# Test Yourself: A Binder for an Hsp70 Family Protein

The target is an Hsp70 family protein from Campylobacterales.

Target sequence: GLSDSEIEKMVKDAELHKEEDARKKEVIEARNQADSLAHQTQKSLDEHKTNLNENDANEIQNAINALKECVKNDNATKVELEDKTKLLAQAAQKLGEAMANKNNAEQPKKKDDDVIDAEVE

Starting binder sequence: SDDVAFIAYILFMLIAIESGSEEALRLAREVRRNSLDEGELRRELREFRRRFGGNPRFRKRFRLFEKILS

Predicted complex (target, then binder):
Amino acid sequence: GLSDSEIEKMVKDAELHKEEDARKKEVIEARNQADSLAHQTQKSLDEHKTNLNENDANEIQNAINALKECVKNDNATKVELEDKTKLLAQAAQKLGEAMANKNNAEQPKKKDDDVIDAEVE
Amino acid sequence: SDDVAFIAYILFMLIAIESGSEEALRLAREVRRNSLDEGELRRELREFRRRFGGNPRFRKRFRLFEKILS
């Protein structure tokens, strides 16, 4: 069997490996989420571009492109990936609003029940 | 629909990044993996609105919810 000293060294080495793997996992997760947002936003932009003015569509496209470049950078940090992801998500809120307004405009959201906000307790 | 999923993903990602919420990060992963149907997504969005709707930092983001959930 292994000596107590050998066992202690194996445990320490395993802990260092676990910590390194955790840091690598965080970057991989940030990269995967950044990549997914860029692709999903591109799809939604292509489908709904006609509901946006040209300036908003260009802003969103530019943010998509910048995030895709960050994703391609093997040296990108978790912080860099998350910052670009946040900027894209913020820009994409206008796209989300256009998507929501189209759905609401095509369906009457009002029924007789819409006035039930009075005195219900 | 794909609209609710996209909006949910944006919201969960923003909350996760801005607040460090592990639950928001978990939900963002579930949306990315397409593991929630629309009913489940709407339920999670309503719960987040209930828990975080009073936070002024996120109020603009929940305005989008109102349009989708109404």

Every structure and every outcome below is computed: each verdict reports how a structure prediction model sees the interface, not a laboratory measurement.

## Round 1

Does the combined swap Phe6Met, Leu25Met and Leu64Asp compromise binding relative to the running best, here the starting binder?

Prediction: Yes, it compromises it, so the starting binder stays. On helix 1, Phe6 covers target Gln40, Thr41, Ser44, Leu95 and Met99; Met6 keeps only Gln40, Thr41 and Met99. On helix 2, Met25 gains packing on target Gln33. On helix 4, Leu64 rests on target Gly96 and Glu97, whereas Asp64 puts a negative charge near Glu97, a likely source of repulsion. The three effects can't be separated.

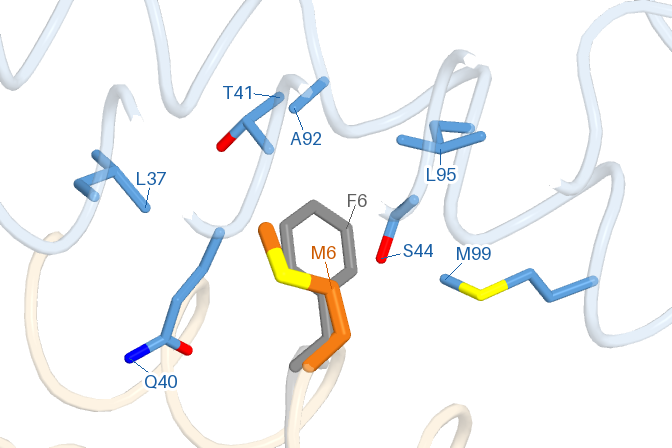
Phe6Met with target Leu37, Gln40, Thr41, Ser44, Ala92, Leu95 and Met99; old side chain gray, new one orange, target residues blue. Here and below, any dashes link polar atoms that lie close in one sampled model; only those that persist from model to model count as bonds in the text.

## Round 2

Does pairing Leu14Met with Lys67Glu confer improved recognition of the target?

Prediction: No, recognition worsens by a large margin, and both swaps are dropped. In the running best, Leu14 on helix 1 packs against target Lys86, Ala89 and Gln93, while Lys67 on helix 4 packs on Ala100 and hydrogen-bonds to Asn101. The model finds no reliable placement for the variant, so there are no new contacts to explain the drop.

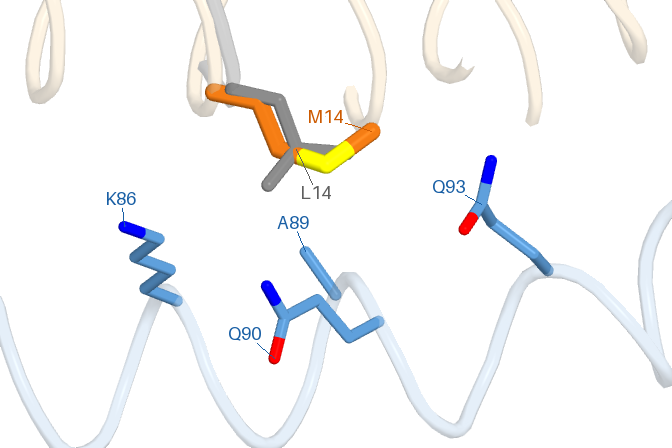
Leu14Met with target Lys86, Ala89, Gln90 and Gln93.

## Round 3

True or false: the Phe6Thr and Ile17Asn variant binds the target less tightly than the running best does.

Prediction: True, it binds far less tightly, and the running best is unchanged. Both positions are on helix 1. Phe6 spans target Gln40, Thr41, Ser44, Leu95 and Met99, and Ile17 packs on Glu82, Thr85 and Lys86. Both replacements are more polar, which probably suits these packing positions poorly, though the variant's pose is too uncertain to show what replaces the old contacts.

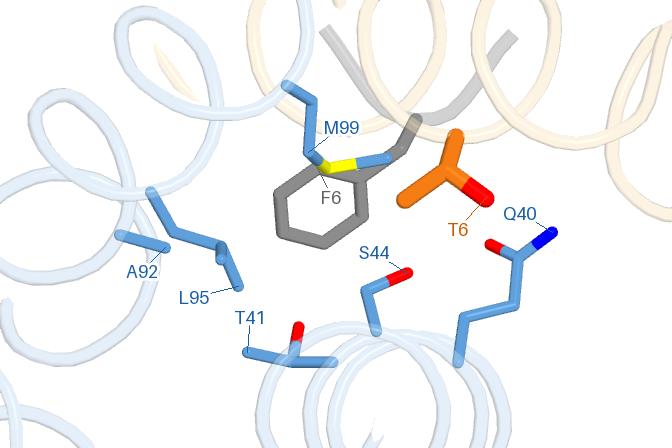
Phe6Thr with target Gln40, Thr41, Ser44, Ala92, Leu95 and Met99.

## Round 4

True or false: the Glu18Met, Ala28Gln and Lys67His variant would outperform the running best in binding the target.

Prediction: False, it would underperform badly, so none of the swaps is kept. Glu18, on helix 1, lies against target Lys86, its opposite in charge, and Met18 gives up that charge. Ala28, on helix 2, only grazes target Gln33. Lys67, on helix 4, packs on Ala100 and hydrogen-bonds to Asn101. Again the variant has no trustworthy pose, and the blame can't be divided.

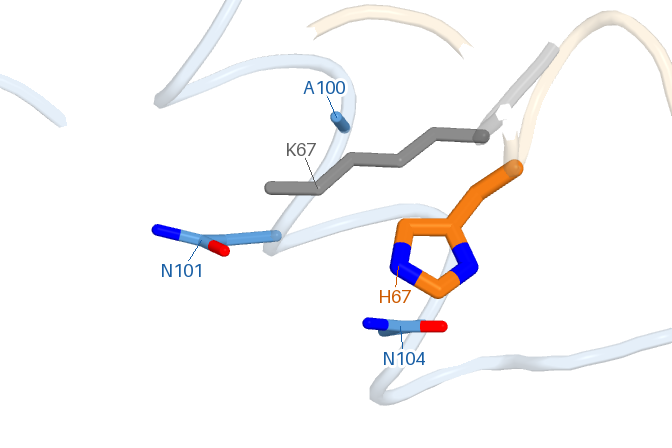
Lys67His with target Ala100, Asn101 and Asn104.

## Round 5

I need a binder at least as good as the running best. Does the variant with Arg32Tyr and Leu64Ile clear that bar?

Prediction: No, it falls short, and the running best stands. Arg32, on helix 2, packs on target Asn32, Gln33 and Ser36; Tyr32 keeps only Ser36. Ile64 holds target Glu97 but loses Gly96. Elsewhere, Leu14 loses Lys86 and Ile17 loses Glu82. The thinner contact fits the weaker result, but two swaps share it.

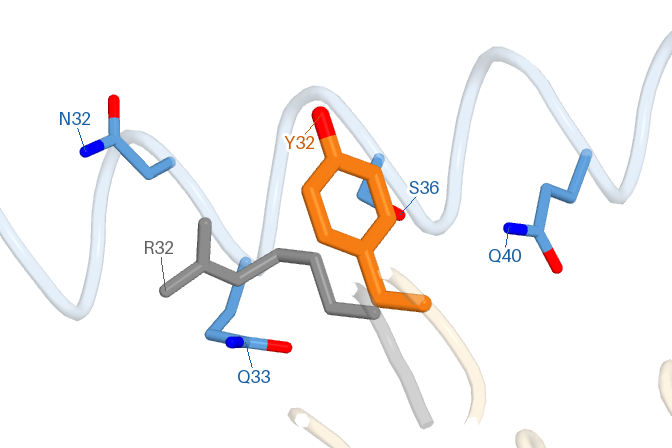
Arg32Tyr with target Asn32, Gln33, Ser36 and Gln40.

## Round 6

Does combining Phe6Val, Ile17Val and Arg32Glu compromise binding relative to the running best?

Prediction: Yes, it compromises it severely, and the swaps are discarded. The two valines are smaller than the residues they replace, at helix 1 positions that pack on target Gln40 through Met99 (Phe6) and on Glu82, Thr85 and Lys86 (Ile17). Arg32Glu reverses a charge on helix 2. Lost bulk may matter, but without a dependable pose this remains a guess.

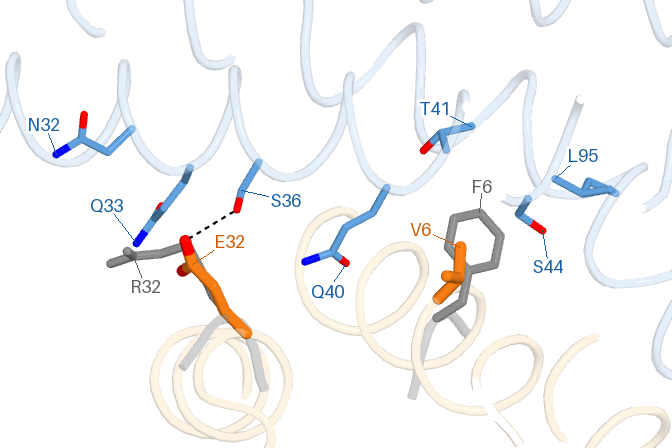
Phe6Val and Arg32Glu with target Asn32, Gln33, Ser36, Gln40, Thr41, Ser44 and Leu95.

## Round 7

Does Arg61Met together with Ile68Met confer improved recognition of the target?

Prediction: No; recognition is about unaffected, and the running best is retained. Both positions are on helix 4. Arg61 makes only marginal contact with target Gln90 and Gln93, while Met61 packs on Gln93. Met68 keeps Ile68's contact with Ala100 and adds Met99. Nearby, Lys60 gains a salt bridge with Glu97. The contacts don't show why these gains bring no clear benefit.

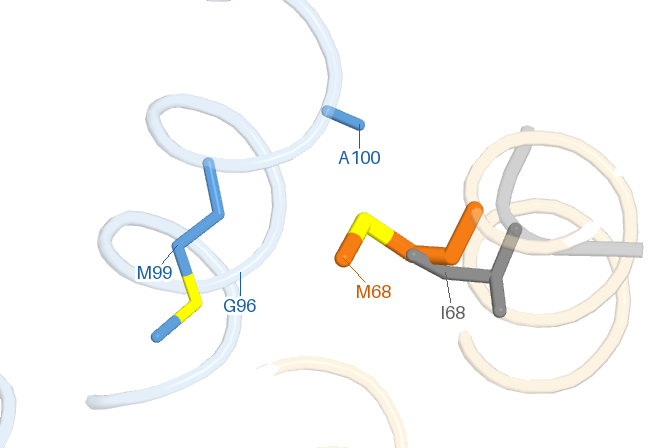
Ile68Met with target Gly96, Met99 and Ala100.

## Round 8

True or false: the Ile10Val and Leu25Arg variant binds the target less tightly than the running best does.

Prediction: False; it binds far more tightly, and becomes the new running best. On helix 1, Val10 keeps target Ala89 but loses Ala92, and Tyr9 loses Gln40. On helix 2, Leu25 barely meets Gln33, whereas Arg25 packs on Glu29 and forms a salt bridge with Glu82, despite having Lys78 nearby. The new pairing of opposite charges is a plausible contributor, but the swaps were not tested apart.

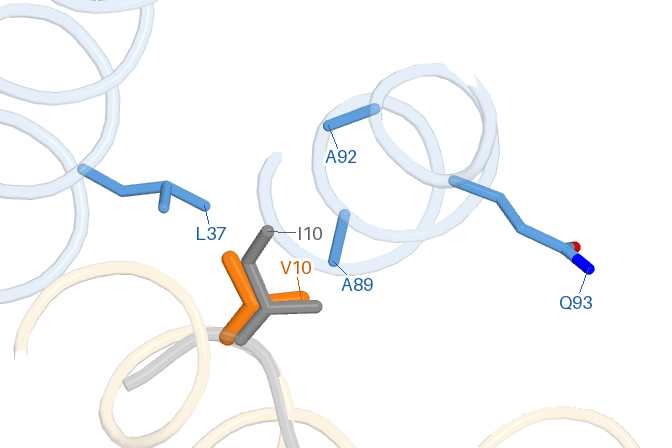
Ile10Val with target Leu37, Ala89, Ala92 and Gln93.

## Round 9

True or false: the Glu18Asp and Leu64Ile variant would outperform the running best in binding the target.

Prediction: False, the two would roughly tie, so the running best is kept. Asp18 still packs on target Lys86 and now forms a salt bridge with it. Ile64 packs on Gly96 and Glu97, just as Leu64 does. Both swaps are conservative in charge or character, which fits the small effect.

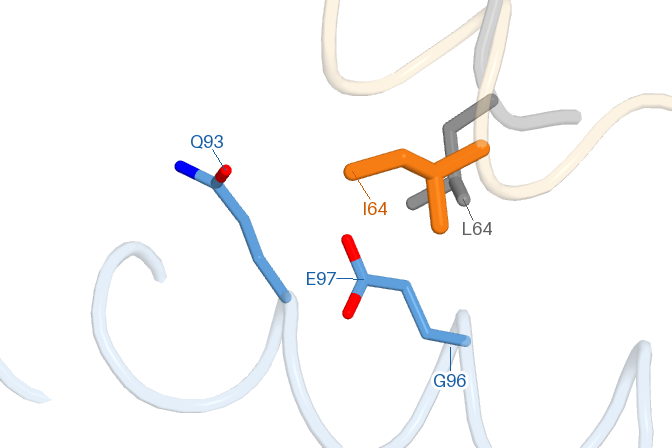
Leu64Ile with target Gln93, Gly96 and Glu97.

## Round 10

I need a binder at least as good as the running best. Does the variant with Arg32Glu, Arg61His and Phe65Trp clear that bar?

Prediction: No, it falls short, and the swaps go no further. Arg32 now packs on target Asn32 and Ser36; Glu32 keeps only Ser36. His61 gains packing and a hydrogen bond with Gln93. Position 65, on helix 4, has no steady target contact before or after. Phe6 gains Ala92 and Glu18 a salt bridge with Lys86, so the loss at 32 is the only visible cost.

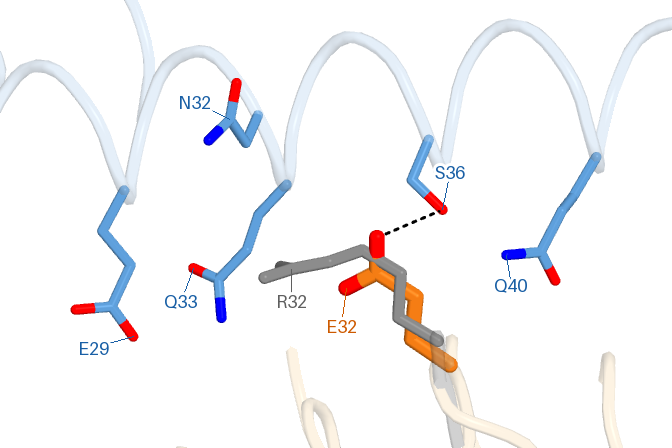
Arg32Glu with target Glu29, Asn32, Gln33, Ser36 and Gln40.

## Round 11

Does the triple swap Leu14Met, Ile17Thr and Lys60Gln compromise binding relative to the running best?

Prediction: Yes, it compromises it heavily, and the running best holds. Met14 has only weak contact with target Ala89 and Gln93, where Leu14 packs on Ala89. Thr17 keeps Lys86 but loses Glu82 and Thr85, plausibly because it is smaller and more polar than Ile. Lys60 had little contact to lose. Asp2 also loses its salt bridge with Lys43, while Tyr9 and Val10 gain contacts.

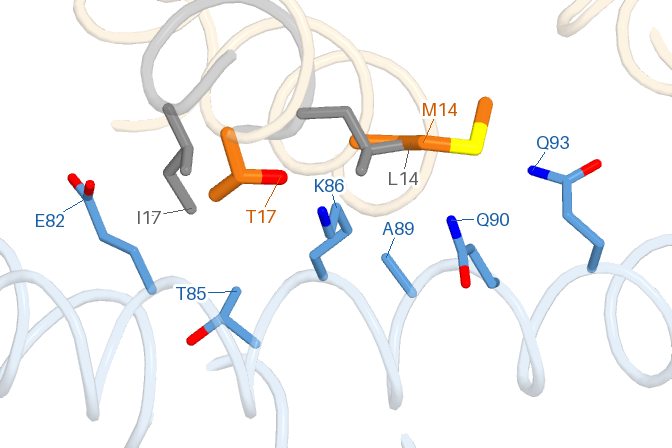
Ile17Thr and Leu14Met with target Glu82, Thr85, Lys86, Ala89, Gln90 and Gln93.

## Round 12

Does Arg32Asn alongside Leu64Lys confer improved recognition of the target?

Prediction: No; recognition is roughly unaffected, and neither swap is adopted. Asn32 trades Arg32's packing on target Asn32 and Ser36 for hydrogen bonds to Ser36 and Gln40. Lys64 packs on Glu97 but loses Gly96. New polar contacts may offset the lost packing.

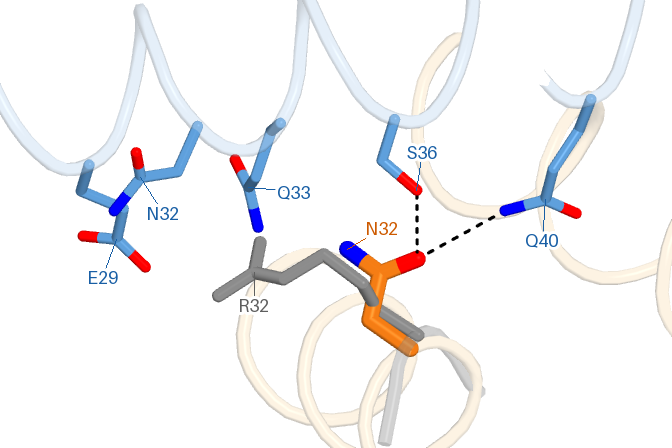
Arg32Asn with target Glu29, Asn32, Gln33, Ser36 and Gln40.

## Round 13

True or false: the Arg25Glu and Arg29Tyr variant binds the target less tightly than the running best does.

Prediction: True, it binds far less tightly, and both arginines stay. On helix 2, Arg25 has a salt bridge with target Glu82 and Arg29 has one with Glu29. Glu25 and Tyr29 form neither and make only faint contact. Losing two opposite-charge pairings probably outweighs the new hydrogen bonds from Tyr9 and Arg32 to target Gln33.

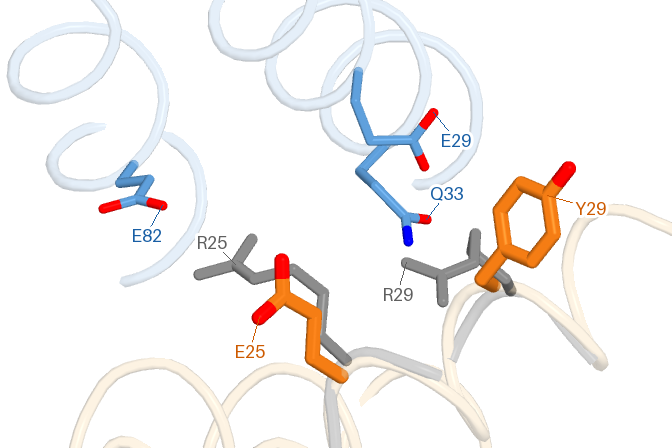
Arg25Glu and Arg29Tyr with target Glu29, Gln33 and Glu82.

## Round 14

True or false: the Ile17Leu, Arg51Lys and Arg61Thr variant would outperform the running best in binding the target.

Prediction: True, it would outperform it, and all three swaps are carried forward. Leu17 packs on the same target residues as Ile17: Glu82, Thr85 and Lys86. Position 51, on helix 3, has no steady target contact either way. Thr61 packs on and hydrogen-bonds to Gln93, which Arg61 barely met, and Leu64 also gains Gln93. Those gains may help, but the credit is shared.

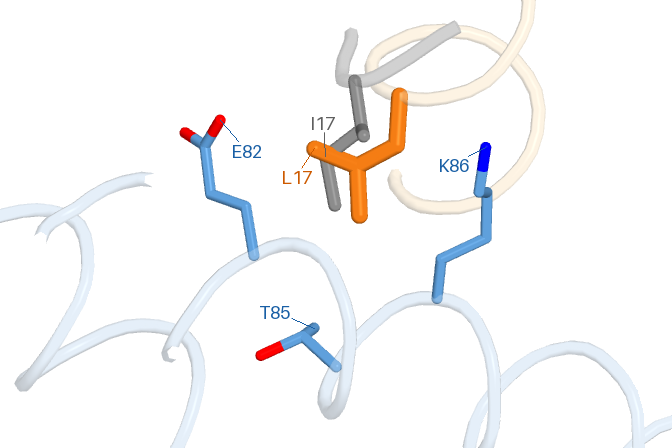
Ile17Leu with target Glu82, Thr85 and Lys86.

## Round 15

I need a binder at least as good as the running best. Does the variant with Phe6Leu and Arg32Lys clear that bar?

Prediction: No, it falls short by a wide margin, so Phe6 and Arg32 remain. Leu6 keeps only target Gln40 of the five residues Phe6 covers, plausibly because it is smaller. Lys32 hydrogen-bonds to Ser36 but loses Arg32's salt bridge with Glu29 and its packing on Asn32.

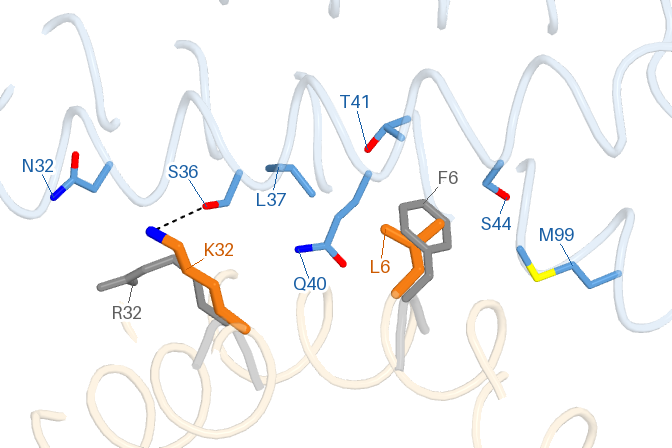
Phe6Leu and Arg32Lys with target Asn32, Ser36, Leu37, Gln40, Thr41, Ser44 and Met99.

## Round 16

Does Arg25Phe with Leu64Lys compromise binding relative to the running best?

Prediction: No, it's an improvement, and this variant becomes the running best. Phe25 exchanges the salt bridge with target Glu82 for packing on Gln33. Lys64 loses Gln93 but stays on Glu97, where its opposite charge is probably welcome. Tyr9 gains Gln40, Phe65 gains Glu97 and Lys67 gains Asn101. Which swap matters more is unresolved.

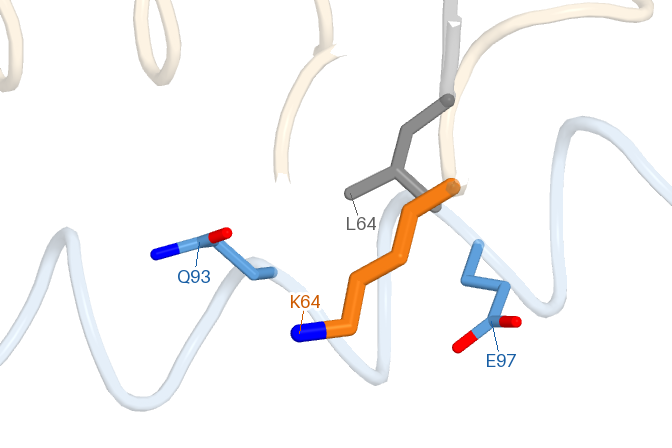
Leu64Lys with target Gln93 and Glu97.

## Round 17

Does Ile7Trp plus Phe65Asn confer improved recognition of the target?

Prediction: No, recognition worsens greatly, and the swaps are rejected. On helix 1, Trp7 extends Ile7's contact with target Gly96 to Gln93 and Met99. On helix 4, Phe65 packs on Gln93, Gly96 and Glu97, but Asn65 has no steady contact. Loss of that aromatic surface is the likelier problem, though Trp7 isn't cleared.

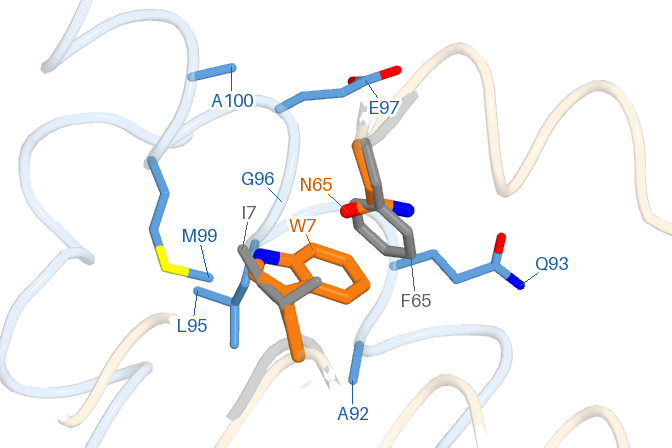
Ile7Trp and Phe65Asn with target Ala92, Gln93, Leu95, Gly96, Glu97, Met99 and Ala100.

## Round 18

True or false: the Arg32Gln, Thr61Arg and Lys64Val variant binds the target less tightly than the running best does.

Prediction: True, it binds far less tightly, and nothing is carried over. Gln32 still packs on target Ser36 and hydrogen-bonds to Gln33, but loses the salt bridge with Glu29. Arg61 still hydrogen-bonds to Gln93. Val64 packs on Gly96 and Glu97 without Lys64's charge. Phe25 also loses Gln33. Two lost positive charges near target glutamates may contribute.

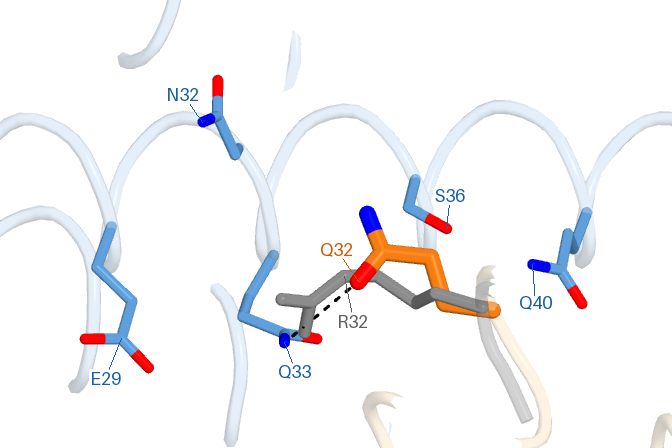
Arg32Gln with target Glu29, Asn32, Gln33, Ser36 and Gln40.

## Round 19

True or false: the Asp3Thr, Ile7Met and Thr61His variant would outperform the running best in binding the target.

Prediction: False, it would underperform, so the running best is kept. Thr3 keeps target Met99 and removes a negative charge near Glu47. Met7 keeps Gly96. His61 keeps the hydrogen bond to Gln93 but not the packing. Lys64 gains a salt bridge with Glu97, yet Glu18 loses both Lys86 and Gln90. The contacts point both ways and don't settle the cause.

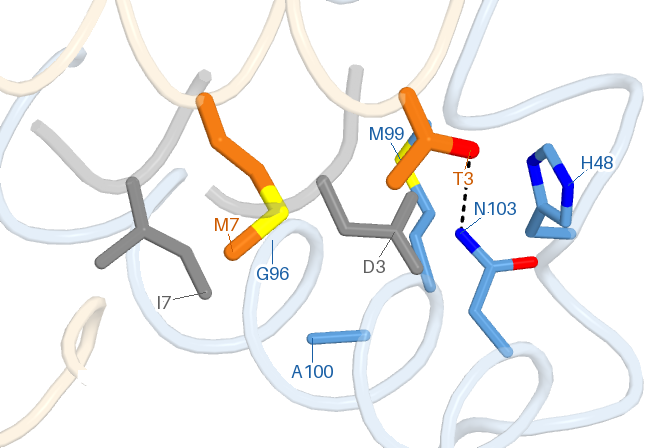
Asp3Thr and Ile7Met with target His48, Gly96, Met99, Ala100 and Asn103.

## The Final Design

The best design overall is the round 16 variant, predicted to bind far better than the start. It carries Ile10Val, Ile17Leu, Leu25Phe, Arg51Lys, Arg61Thr and Leu64Lys.

Final binder sequence: SDDVAFIAYVLFMLIALESGSEEAFRLAREVRRNSLDEGELRRELREFRRKFGGNPRFRKTFRKFEKILS

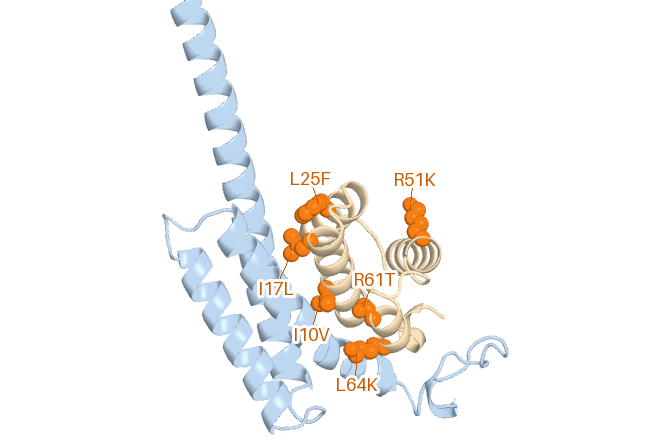
The whole final complex, with the target pale blue, the binder pale orange and the side chains that differ from the start shown as orange spheres.

## What This Target Wants from a Binder

The predictions favor a helix 1 that packs closely. Keep Phe at 6: Met, Thr, Val and Leu all appear in losing variants. Keep Leu at 14, where Met loses twice. At 17, Leu or Ile looks suitable; Asn, Val and Thr don't. An acidic residue at 18 suits target Lys86.

On helix 2, Arg29 and Arg32 pair with target Glu29. At 32, Tyr, Glu, Lys and Gln all accompany losses, while Asn roughly holds level. Position 25 accepts either Arg or Phe, but Glu fares badly.

On helix 4, Thr61 suits Gln93, Lys64 suits Glu97, and Phe65 offers useful aromatic packing. Avoid Asp at 64, and be wary of Glu or His at 67.

Most of these swaps were tested in company, so treat each as a lead rather than a proven rule.